# Side-chain replacements in an antibody Fv against a bacterial VapC toxin

An arginine on one of the target's helices marked the site, offering a binder a positive charge, a long aliphatic stem and backbone hydrogen-bonding groups. The target was a bacterial VapC family toxin from a type II toxin-antitoxin system, and the binder was an antibody Fv. All structures and binding outcomes here were predicted by computer, not measured.

Target sequence: MRKVLIDTNMYSAFKRGNKDIVSAFQHIDYIGINIVVLAELYAGFKGSKKENSNRIELESFINSPRVHFINNDMDTADFYAQIFNSLKKKGTPIPTNDIWIAASALQNGLALFTLDKHFQYVDGLILK

Starting Fv: VH: EVQLVESGGGLVQPGGSLRLSCAASGFTINNYDMHWVRQAPGKGLEWVASISPDGSLTSYADSVKGRFTISADTSKNTAYLQMNSLRAEDTAVYYCARGPNYGGRSWLFEDYFAYWGQGTLVTVSS VL: DIQMTQSPSSLSASVGDRVTITCRASQSIDDDLAWYQQKPGKAPKLLIYSADDLQSGVPSRFSGSRSGTDFTLTISSLQPEDFATYYCQQYKRYPFTFGQGTKVEIK

Predicted structure:
């Protein structure tokens, strides 16, 4: 599996140097990062005196050749609705932002690289 | 009042196992990073392991990786350190520590140790 | 791995003296540095986080500063209760690492 979408916790683990995560990233050719992940990171940065340095680090990460920014669009919204209703029917809700991240992964045919177990409830989602 | 109480230390032979517990009160552990830090007799501090609030991310010092497992049970508000294949160099006081208060889903956890327990002694000796 | 080199390893000073302890990181850690005080037989206590932010309840005679990868803990007027060992810690990247400690003895 050489193409993934990452969530916010995975970015944080990579930047903090978790050795298993850093090693896994060495074998990935395509790392997608969705606008919702950026929103979560920016929200965390604004609560800190390190906002500017954190933004510079994130911009450097996004500008890496293997890293690709992925925005949401109308198709993302349709995937969101499918996931939302599937999870509601199962009685296994997940946080709203995580539904957007899962929708982006499904829309773009990417495996989701995450440690959050609640993504296992999303039908059709491949987890790395 | 934030309080961390470690237990489960004791004397064990090389190759043995122990499980340390860190009972938390005054907060719920599912909102904070939890850590284990150890100090060999007469020596400095060494970080051992960390676990994220939801338990999804764990990290270990190289000296313990593959032998120690950090975990948390939110129903008991308790963090654990399972120590297997113990060696003489694992002899230390083991401290449980909590990260700072982030309030909800902060995505940049700062891993300084805001609160500490009083420690539990593990002695690995023949 | 990021190594933290702390100096001096020990010092003796009189009550009222200004005491300075330094810690050097082997690579950039931004402001992700904490200082701890540990008294004999006790757990460490957080003094400073983010290089220069004073933890709640810590006396104002303690302060921290940064110049590049060099970090300083200052006690402006040493008190008898400041007899302790002091540790710096980086938390920029795993593995989190400590300096070897500075033992402060009061004359």
């Amino acid at each position: 599996m050489r193409k993934v979408l990452i969530d916010t916790n995975m970015y944080s683990a990579f930047k903090r140097g978790n050795k298993d995560i850093v090693s896994a990233f060495q074998h990935i050719d395509y790392i997608g990062i969705n606008i919702v992940v950026l929103a979560e990171l920016y929200a965390g940065f604004k609560g800190s005196k390190k906002e500017n340095s954190n933004r510079i680090e994130l911009e450097s990460f996004i500008n890496s050749p293997r890293v690709h920014f992925i925005n949401n669009d109308m198709d993302t919204a349709d995937f969101y609705a499918q996931i939302f209703n599937s999870l509601k029917k199962k009685g296994t809700p997940i946080p709203t932002n995580d539904i957007w991240i899962a929708a982006s992964a499904l829309q773009n045919g990417l495996a989701l690289f995450t440690l959050d177990k609640h993504f296992q409830y999303v039908d059709g989602l491949i987890l790395k | 009042e934030v309080q961390l109480v470690e237990s489960g230390g004791g004397l064990v032979q090389p190759g043995g196992s122990l499980r340390l517990s860190c009972a938390a009160s005054g907060f719920t552990i599912n909102n904070y990073d939890m850590h284990w830090v150890r100090q060999a007799p007469g020596k400095g501090l060494e970080w051992v392991a960390s676990i994220s609030p939801d338990g999804s991310l764990t990290s270990y010092a190289d000296s313990v990786k593959g032998r120690f497992t950090i975990s948390a049970d939110t129903s008991k508000n308790t963090a654990y350190l399972q120590m297997n294949s113990l060696r003489a160099e694992d002899t230390a006081v083991y401290y449980c520590a909590r990260g700072p208060n982030y309030g909800g889903r902060s995505w940049l956890f700062e891993d300084y140790f805001a609160y500490w327990g009083q420690g539990t002694l593990v002695t690995v000796s023949s | 791995d990021i190594q933290m080199t702390q100096s001096p390893s020990s010092l003796s000073a009189s009550v009222g003296d200004r005491v300075t302890i330094t810690c050097r990181a082997s690579q950039s850690i931004d402001d992700d540095l904490a200082w701890y005080q540990q008294k004999p037989g006790k757990a460490p206590k957080l003094l400073i986080y983010s290089a220069d932010d004073l933890q709640s309840g810590v006396p104002s005679r303690f302060s921290g500063s940064r110049s590049g990868t060099d970090f300083t803990l200052t006690i402006s007027s040493l008190q008898p209760e400041d007899f302790a060992t002091y540790y710096c810690q980086q938390y920029k990247r795993y593995p989190f690492t400590f300096g070897q400690g500075t033992k402060v003895e009061i004359k």

The prefixes H: and L: mark the binder's heavy and light chains, and unprefixed residues belong to the target. Numbering is sequential along each chain and follows no antibody convention.

In the starting model, CDR-L3 lay against the arginine, Arg16, while CDR-H2 covered Asn18 and Leu115. CDR-H3 reached Thr8, Asn9 and Glu40, and light-chain aspartates paired with Lys49 and Lys50. Each round modified the running best, initially this design, and was compared with it.

## Round 1

H:Phe109 to Ile with L:Arg93 to Ala was strongly disfavored by the calculation. The phenylalanine in CDR-H3 had only grazed Arg16, whereas the arginine in CDR-L3 had rested against it. The variant could not be placed reliably on the target. Shortening both side chains may have left Arg16 poorly covered, but their effects could not be separated.

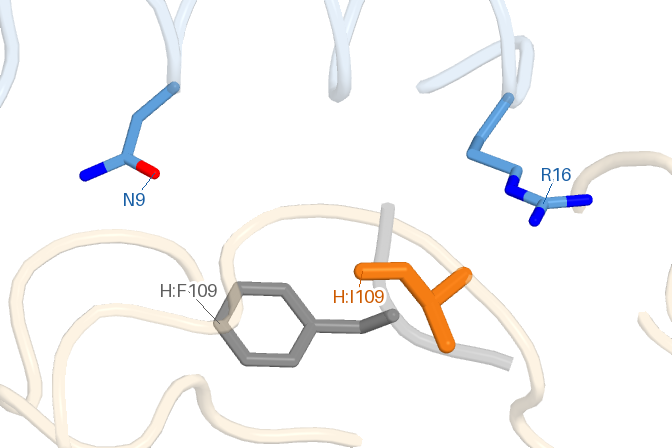
H:Phe109 to Ile near Asn9 and Arg16, with the variant laid onto the earlier design's pose, the old side chain gray, the new one orange and target residues blue. Dashes in these pictures mark polar contacts in a single prediction; only those that persist from model to model count as bonds in the text.

## Round 2

L:Arg93 to Pro, made alone, was computed to be highly unfavorable, and no dependable complex emerged. Proline lacks the long side chain that had lain along Arg16. It also constrains the backbone, which may have disturbed the main-chain hydrogen bond between neighboring L:Tyr94 and Arg16.

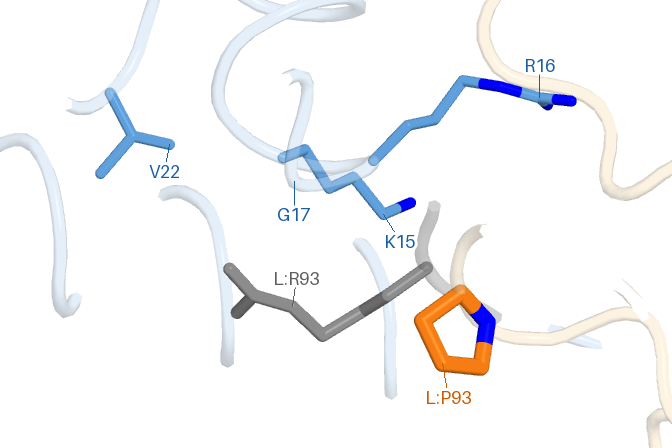
L:Arg93 to Pro, shown with Lys15, Arg16, Gly17 and Val22.

## Round 3

The calculation heavily disfavored H:Ser59 to Arg. This CDR-H2 serine had formed a hydrogen bond with Asn18, and with arginine the binding geometry became uncertain. A small hydroxyl group suits a close polar contact, whereas arginine probably brought too much bulk and placed a positive charge near Arg16.

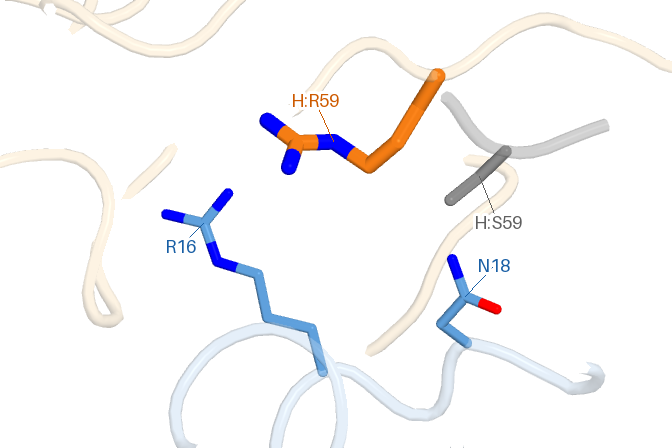
H:Ser59 to Arg beside Arg16 and Asn18.

## Round 4

H:Gly55 to Tyr was favored by the calculation and became part of the running best. The CDR-H2 glycine had made no lasting contact. Tyrosine lay against Asn9 and Leu115 and formed a hydrogen bond with Asn9, suggesting that a ring with a polar tip suited this mixed surface. The gain came despite the loss of the H:Ser56 contact with Leu115 and the L:Asp1 salt bridge with Lys19.

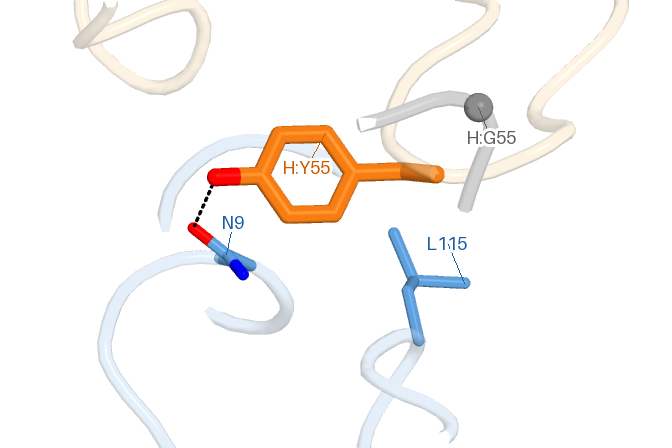
H:Gly55 to Tyr with Asn9 and Leu115.

## Round 5

Combining L:Arg93 to Ser with L:Tyr94 to Trp was computed to be very unfavorable. Both original residues had touched Arg16, and the tyrosine had made hydrogen bonds to it, including one between backbones. The variant had no trustworthy placement. Lost reach at L:93 or added bulk at L:94 could each have contributed.

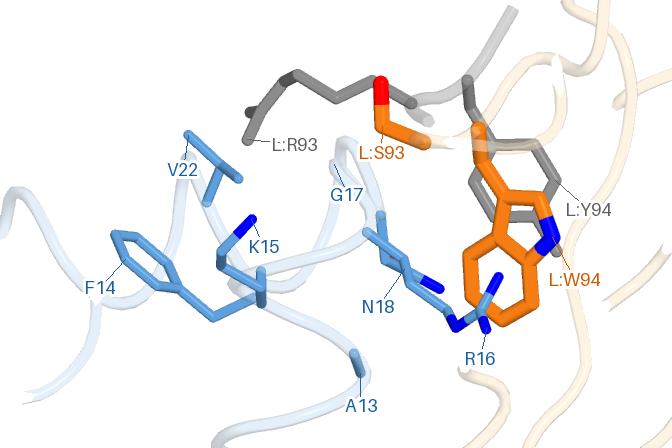
L:Tyr94 to Trp and L:Arg93 to Ser, with target residues including Lys15, Arg16, Gly17 and Asn18.

## Round 6

H:Leu57 to Tyr, H:Glu110 to Asn, L:Asp31 to Lys and L:Asp32 to Ser were together strongly disfavored, leaving the complex poorly defined. The leucine had nestled among Asn18, Ile21 and Leu115. H:Glu110 and L:Asp32 had formed salt bridges with Lys50, and L:Asp31 had touched Lys49. Removing three acids and adding a lysine plausibly spoiled the charge match, although crowding by the tyrosine was also possible.

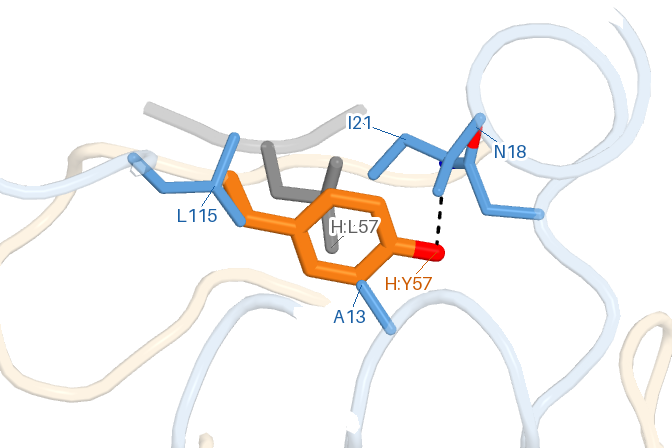
H:Leu57 to Tyr among Ala13, Asn18, Ile21 and Leu115.

## Round 7

On its own, L:Arg93 to Ile was computed to be unfavorable. Isoleucine touched Gly17 in place of Arg16. Elsewhere, H:Trp107 lost its backbone hydrogen bond with Ser12 and its contact with Glu40, and L:Asp32 no longer lay as closely against Lys50. A shorter, branched side chain apparently could not substitute for a long, flexible one, and it may have shifted the whole Fv.

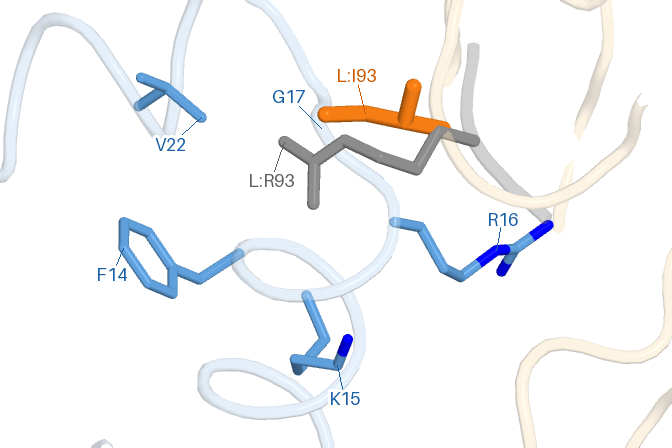
L:Arg93 to Ile near Phe14, Lys15, Arg16, Gly17 and Val22.

## Round 8

The calculation strongly disfavored L:Asp32 to Phe paired with L:Tyr94 to Leu. No credible binding arrangement was found. Phenylalanine could not reproduce the aspartate's salt bridge with Lys50, and leucine lacked the ring and hydroxyl of the tyrosine beside Arg16. This round alone did not show which loss mattered.

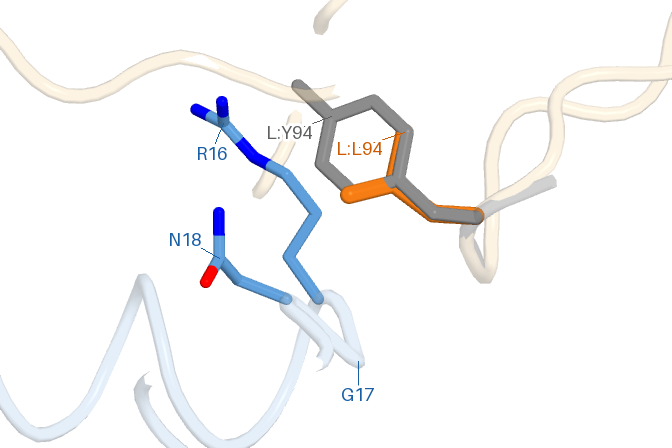
L:Tyr94 to Leu beside Arg16, Gly17 and Asn18.

## Round 9

H:Ser56 to Asp, H:Trp107 to Phe, L:Asp31 to Tyr and L:Arg93 to Lys were jointly computed to be favorable, and all four were carried forward. The new tyrosine in CDR-L1 spanned Lys49 and Lys50, where aspartate had touched only Lys49, probably because a ring can lie along lysine stems. Nearby, L:Asp30 gained a hydrogen bond with Ser53 and was no longer close to the like-charged Glu57.

L:Lys93 preserved the Arg16 contact, consistent with a preference for a long, flexible side chain. H:Phe107 kept the backbone hydrogen bond with Ser12 but lacked tryptophan's contacts with Thr8, Asn9 and Glu40 in this model. H:Asp56 made no persistent contact, where serine had brushed Lys117. No single replacement could be credited.

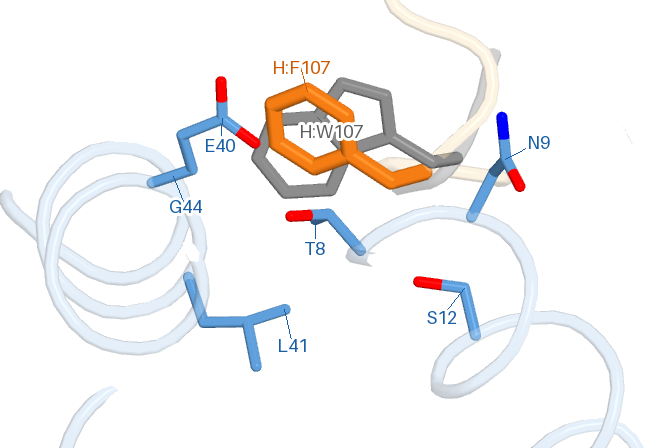
H:Trp107 to Phe with Thr8, Asn9, Ser12, Glu40, Leu41 and Gly44.

## Round 10

H:Pro100 to Gly with H:Arg105 to Phe was favored, and both entered the running best. Neither CDR-H3 position held a stable target contact before or after, since the starting salt bridge between H:Arg105 and Asp98 had already lapsed. The contacts therefore did not explain the gain. Altered loop flexibility or less positive charge near a basic site might have helped.

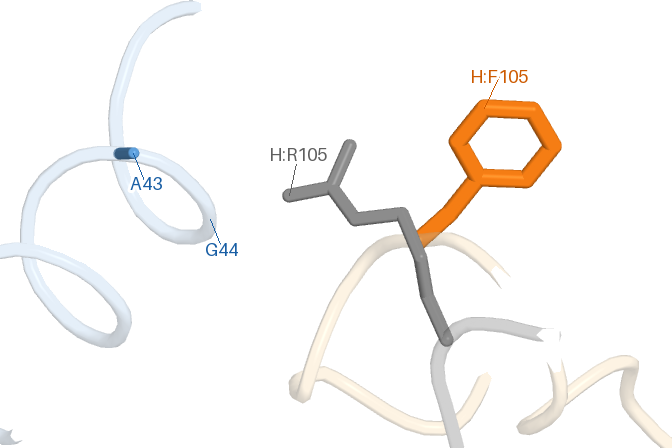
H:Arg105 to Phe, shown with Ala43 and Gly44.

## Round 11

The set of H:Asp33 to Ser, H:Phe107 to Val, H:Leu108 to Lys and H:Asp111 to Glu was disfavored. Serine gave up the CDR-H1 salt bridge with Arg16, while glutamate preserved the one from CDR-H3. In the running best, H:Phe107 had touched Thr8, Glu40 and Leu41 and bonded to Ser12 through the backbone. Valine instead met Leu41, Gly44 and Phe45, and lysine lost the leucine's contacts with Gly44 and Phe45. Weaker charge pairing and poorer nonpolar coverage were both plausible causes.

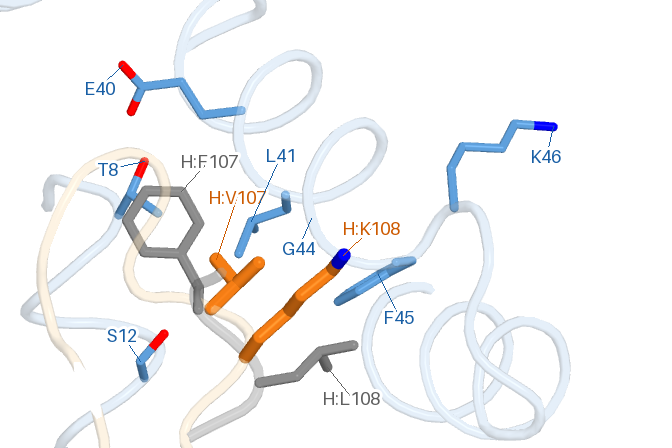
H:Phe107 to Val and H:Leu108 to Lys, with target residues including Thr8, Ser12, Glu40, Leu41, Gly44 and Phe45.

## Round 12

H:Leu57 to Val, H:Leu108 to Ser, L:Asp52 to Glu and L:Tyr94 to Thr were computed to be highly unfavorable as a group. The variant's position on the target was unresolved. Smaller side chains had replaced those covering Ile21 and Leu115, Gly44 and Phe45, and Arg16, so the combined loss of packing may have been responsible. Glutamate retained the charge of the CDR-L2 aspartate that had paired with Lys49, but altered its reach.

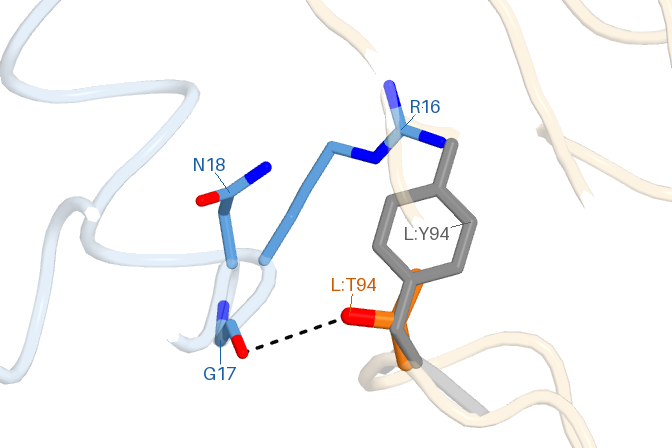
L:Tyr94 to Thr next to Arg16, Gly17 and Asn18.

## Round 13

The calculation sharply disfavored H:Asp33 to Thr, H:Leu57 to Trp, H:Asp111 to Gln and L:Tyr31 to Arg in combination, and gave no reliable complex. Both acids that had paired with Arg16 were neutralized, and a positive charge replaced the ring against Lys49 and Lys50. Tryptophan may also have been too large for the leucine's place by Ile21 and Leu115. The individual costs remained unknown.

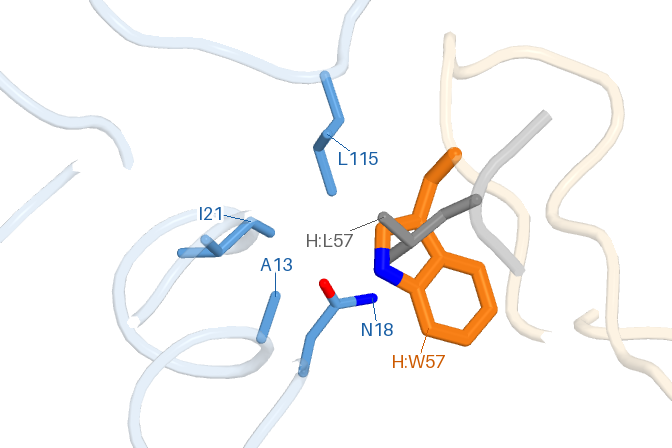
H:Leu57 to Trp with Ala13, Asn18, Ile21 and Leu115.

## Round 14

H:Tyr102 to Thr with H:Phe109 to Tyr was computed to be roughly neutral, and the running best stood. Neither residue at H:102 engaged the target consistently. H:Tyr109 kept the ring contact with Arg16 and added a hydrogen bond to it, which brought the pair no evident advantage.

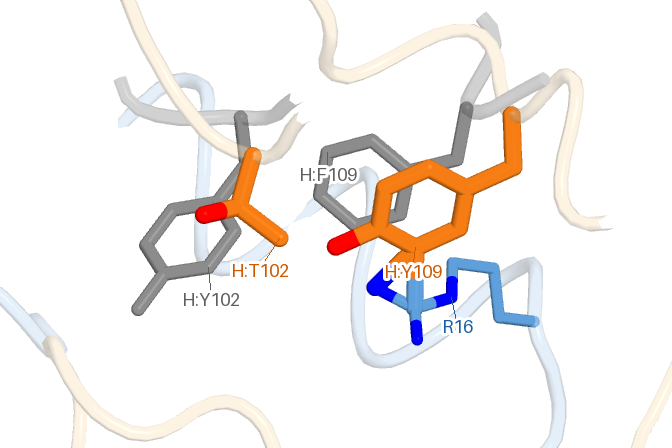
H:Phe109 to Tyr and H:Tyr102 to Thr, shown with Arg16.

## Round 15

Pairing H:Gly99 to Ser with H:Phe109 to Tyr was disfavored by the calculation. This time the tyrosine only skimmed Arg16, while H:Phe105 gained a contact with Gly44. Neither glycine nor serine at H:99 made a lasting contact. Because the tyrosine had been tolerated in round 14, the serine may have reshaped CDR-H3 from its base, although it was not tested alone.

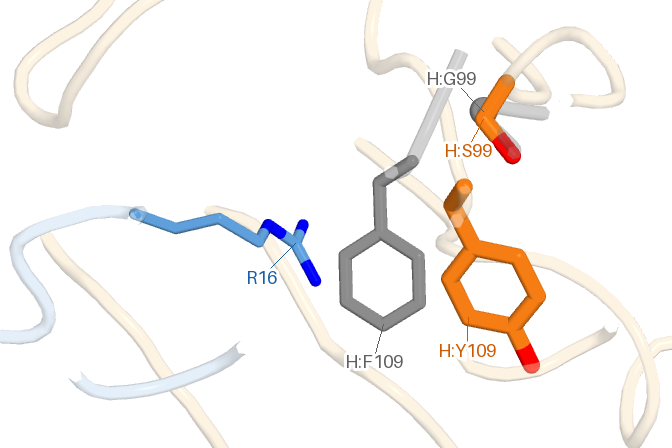
H:Phe109 to Tyr and H:Gly99 to Ser, shown with Arg16.

## Round 16

L:Tyr94 to Leu, as a single replacement, was neither favored nor disfavored and was not retained. Leucine kept the main-chain hydrogen bond with Arg16 and touched Arg16, Gly17 and Asn18, but lost tyrosine's other hydrogen bond. H:Phe109 gained contacts with Ala13 and Ser12, while L:Lys93 left Arg16. The tyrosine side chain thus appeared replaceable. This pointed to L:Asp32 to Phe as the likelier problem in round 8, though the parent design had differed.

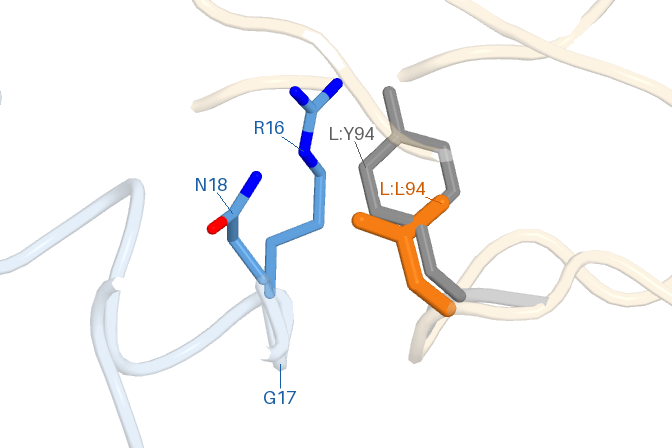
L:Tyr94 to Leu with Arg16, Gly17 and Asn18.

## Round 17

H:Asp54 to Glu, H:Ser106 to Pro, H:Phe109 to Tyr and L:Tyr94 to Leu together left the computed outcome essentially unchanged, and none was kept. H:Asp54 had only brushed Lys117, and neither H:Glu54 nor either residue at H:106 held a contact. H:Tyr109 stayed against Arg16, while L:Leu94 kept the main-chain hydrogen bond and lay against Gly17 and Asn18. New contacts from H:Tyr55 to Asp116 and H:Phe105 to Ala43 may have offset those lost from H:Leu57 to Asn18 and L:Lys93 to Arg16.

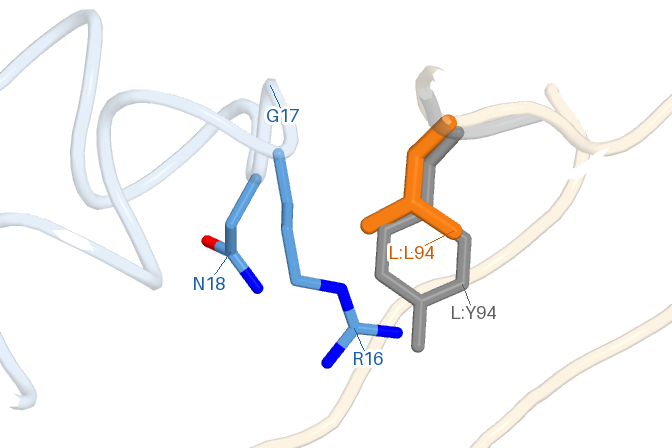
L:Tyr94 to Leu, drawn alongside Arg16, Gly17 and Asn18.

## The overall best design

The design from round 10 was the overall best. It was strongly favored over the start, and its interface was predicted with confidence. It carried H:Gly55 to Tyr, H:Ser56 to Asp, H:Pro100 to Gly, H:Arg105 to Phe, H:Trp107 to Phe, L:Asp31 to Tyr and L:Arg93 to Lys.

Final Fv: VH: EVQLVESGGGLVQPGGSLRLSCAASGFTINNYDMHWVRQAPGKGLEWVASISPDYDLTSYADSVKGRFTISADTSKNTAYLQMNSLRAEDTAVYYCARGGNYGGFSFLFEDYFAYWGQGTLVTVSS VL: DIQMTQSPSSLSASVGDRVTITCRASQSIDYDLAWYQQKPGKAPKLLIYSADDLQSGVPSRFSGSRSGTDFTLTISSLQPEDFATYYCQQYKKYPFTFGQGTKVEIK

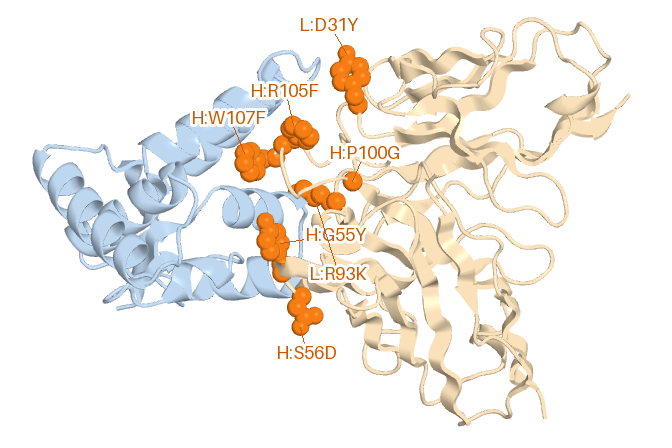
The final complex, with the target pale blue, the binder pale orange and side chains that differ from the start as orange spheres.

## What the predictions favored

The predictions favored surrounding Arg16 with acids at H:33 and H:111, an aromatic ring at H:109 and a long, flexible arginine or lysine at L:93. At L:94, tyrosine and leucine both supported the backbone hydrogen bond. Around Lys49 and Lys50, the favored design placed acids at H:110, L:32, L:52 and L:53 and a tyrosine at L:31.

In CDR-H2, the clearest single gain was tyrosine at H:55, against Asn9 and Leu115. It was accompanied by leucine at H:57 near Ile21 and a small hydrogen-bonding serine at H:59 beside Asn18. In CDR-H3, H:Phe107 and H:Leu108 covered Leu41, Gly44 and Phe45.

The predictions argued directly against proline or isoleucine at L:93 and arginine at H:59. With less certainty, because the replacements came in groups, they also argued against resizing H:Leu57, making H:108 polar, replacing H:Gly99, and removing acids or adding positive charge opposite Arg16, Lys49 and Lys50.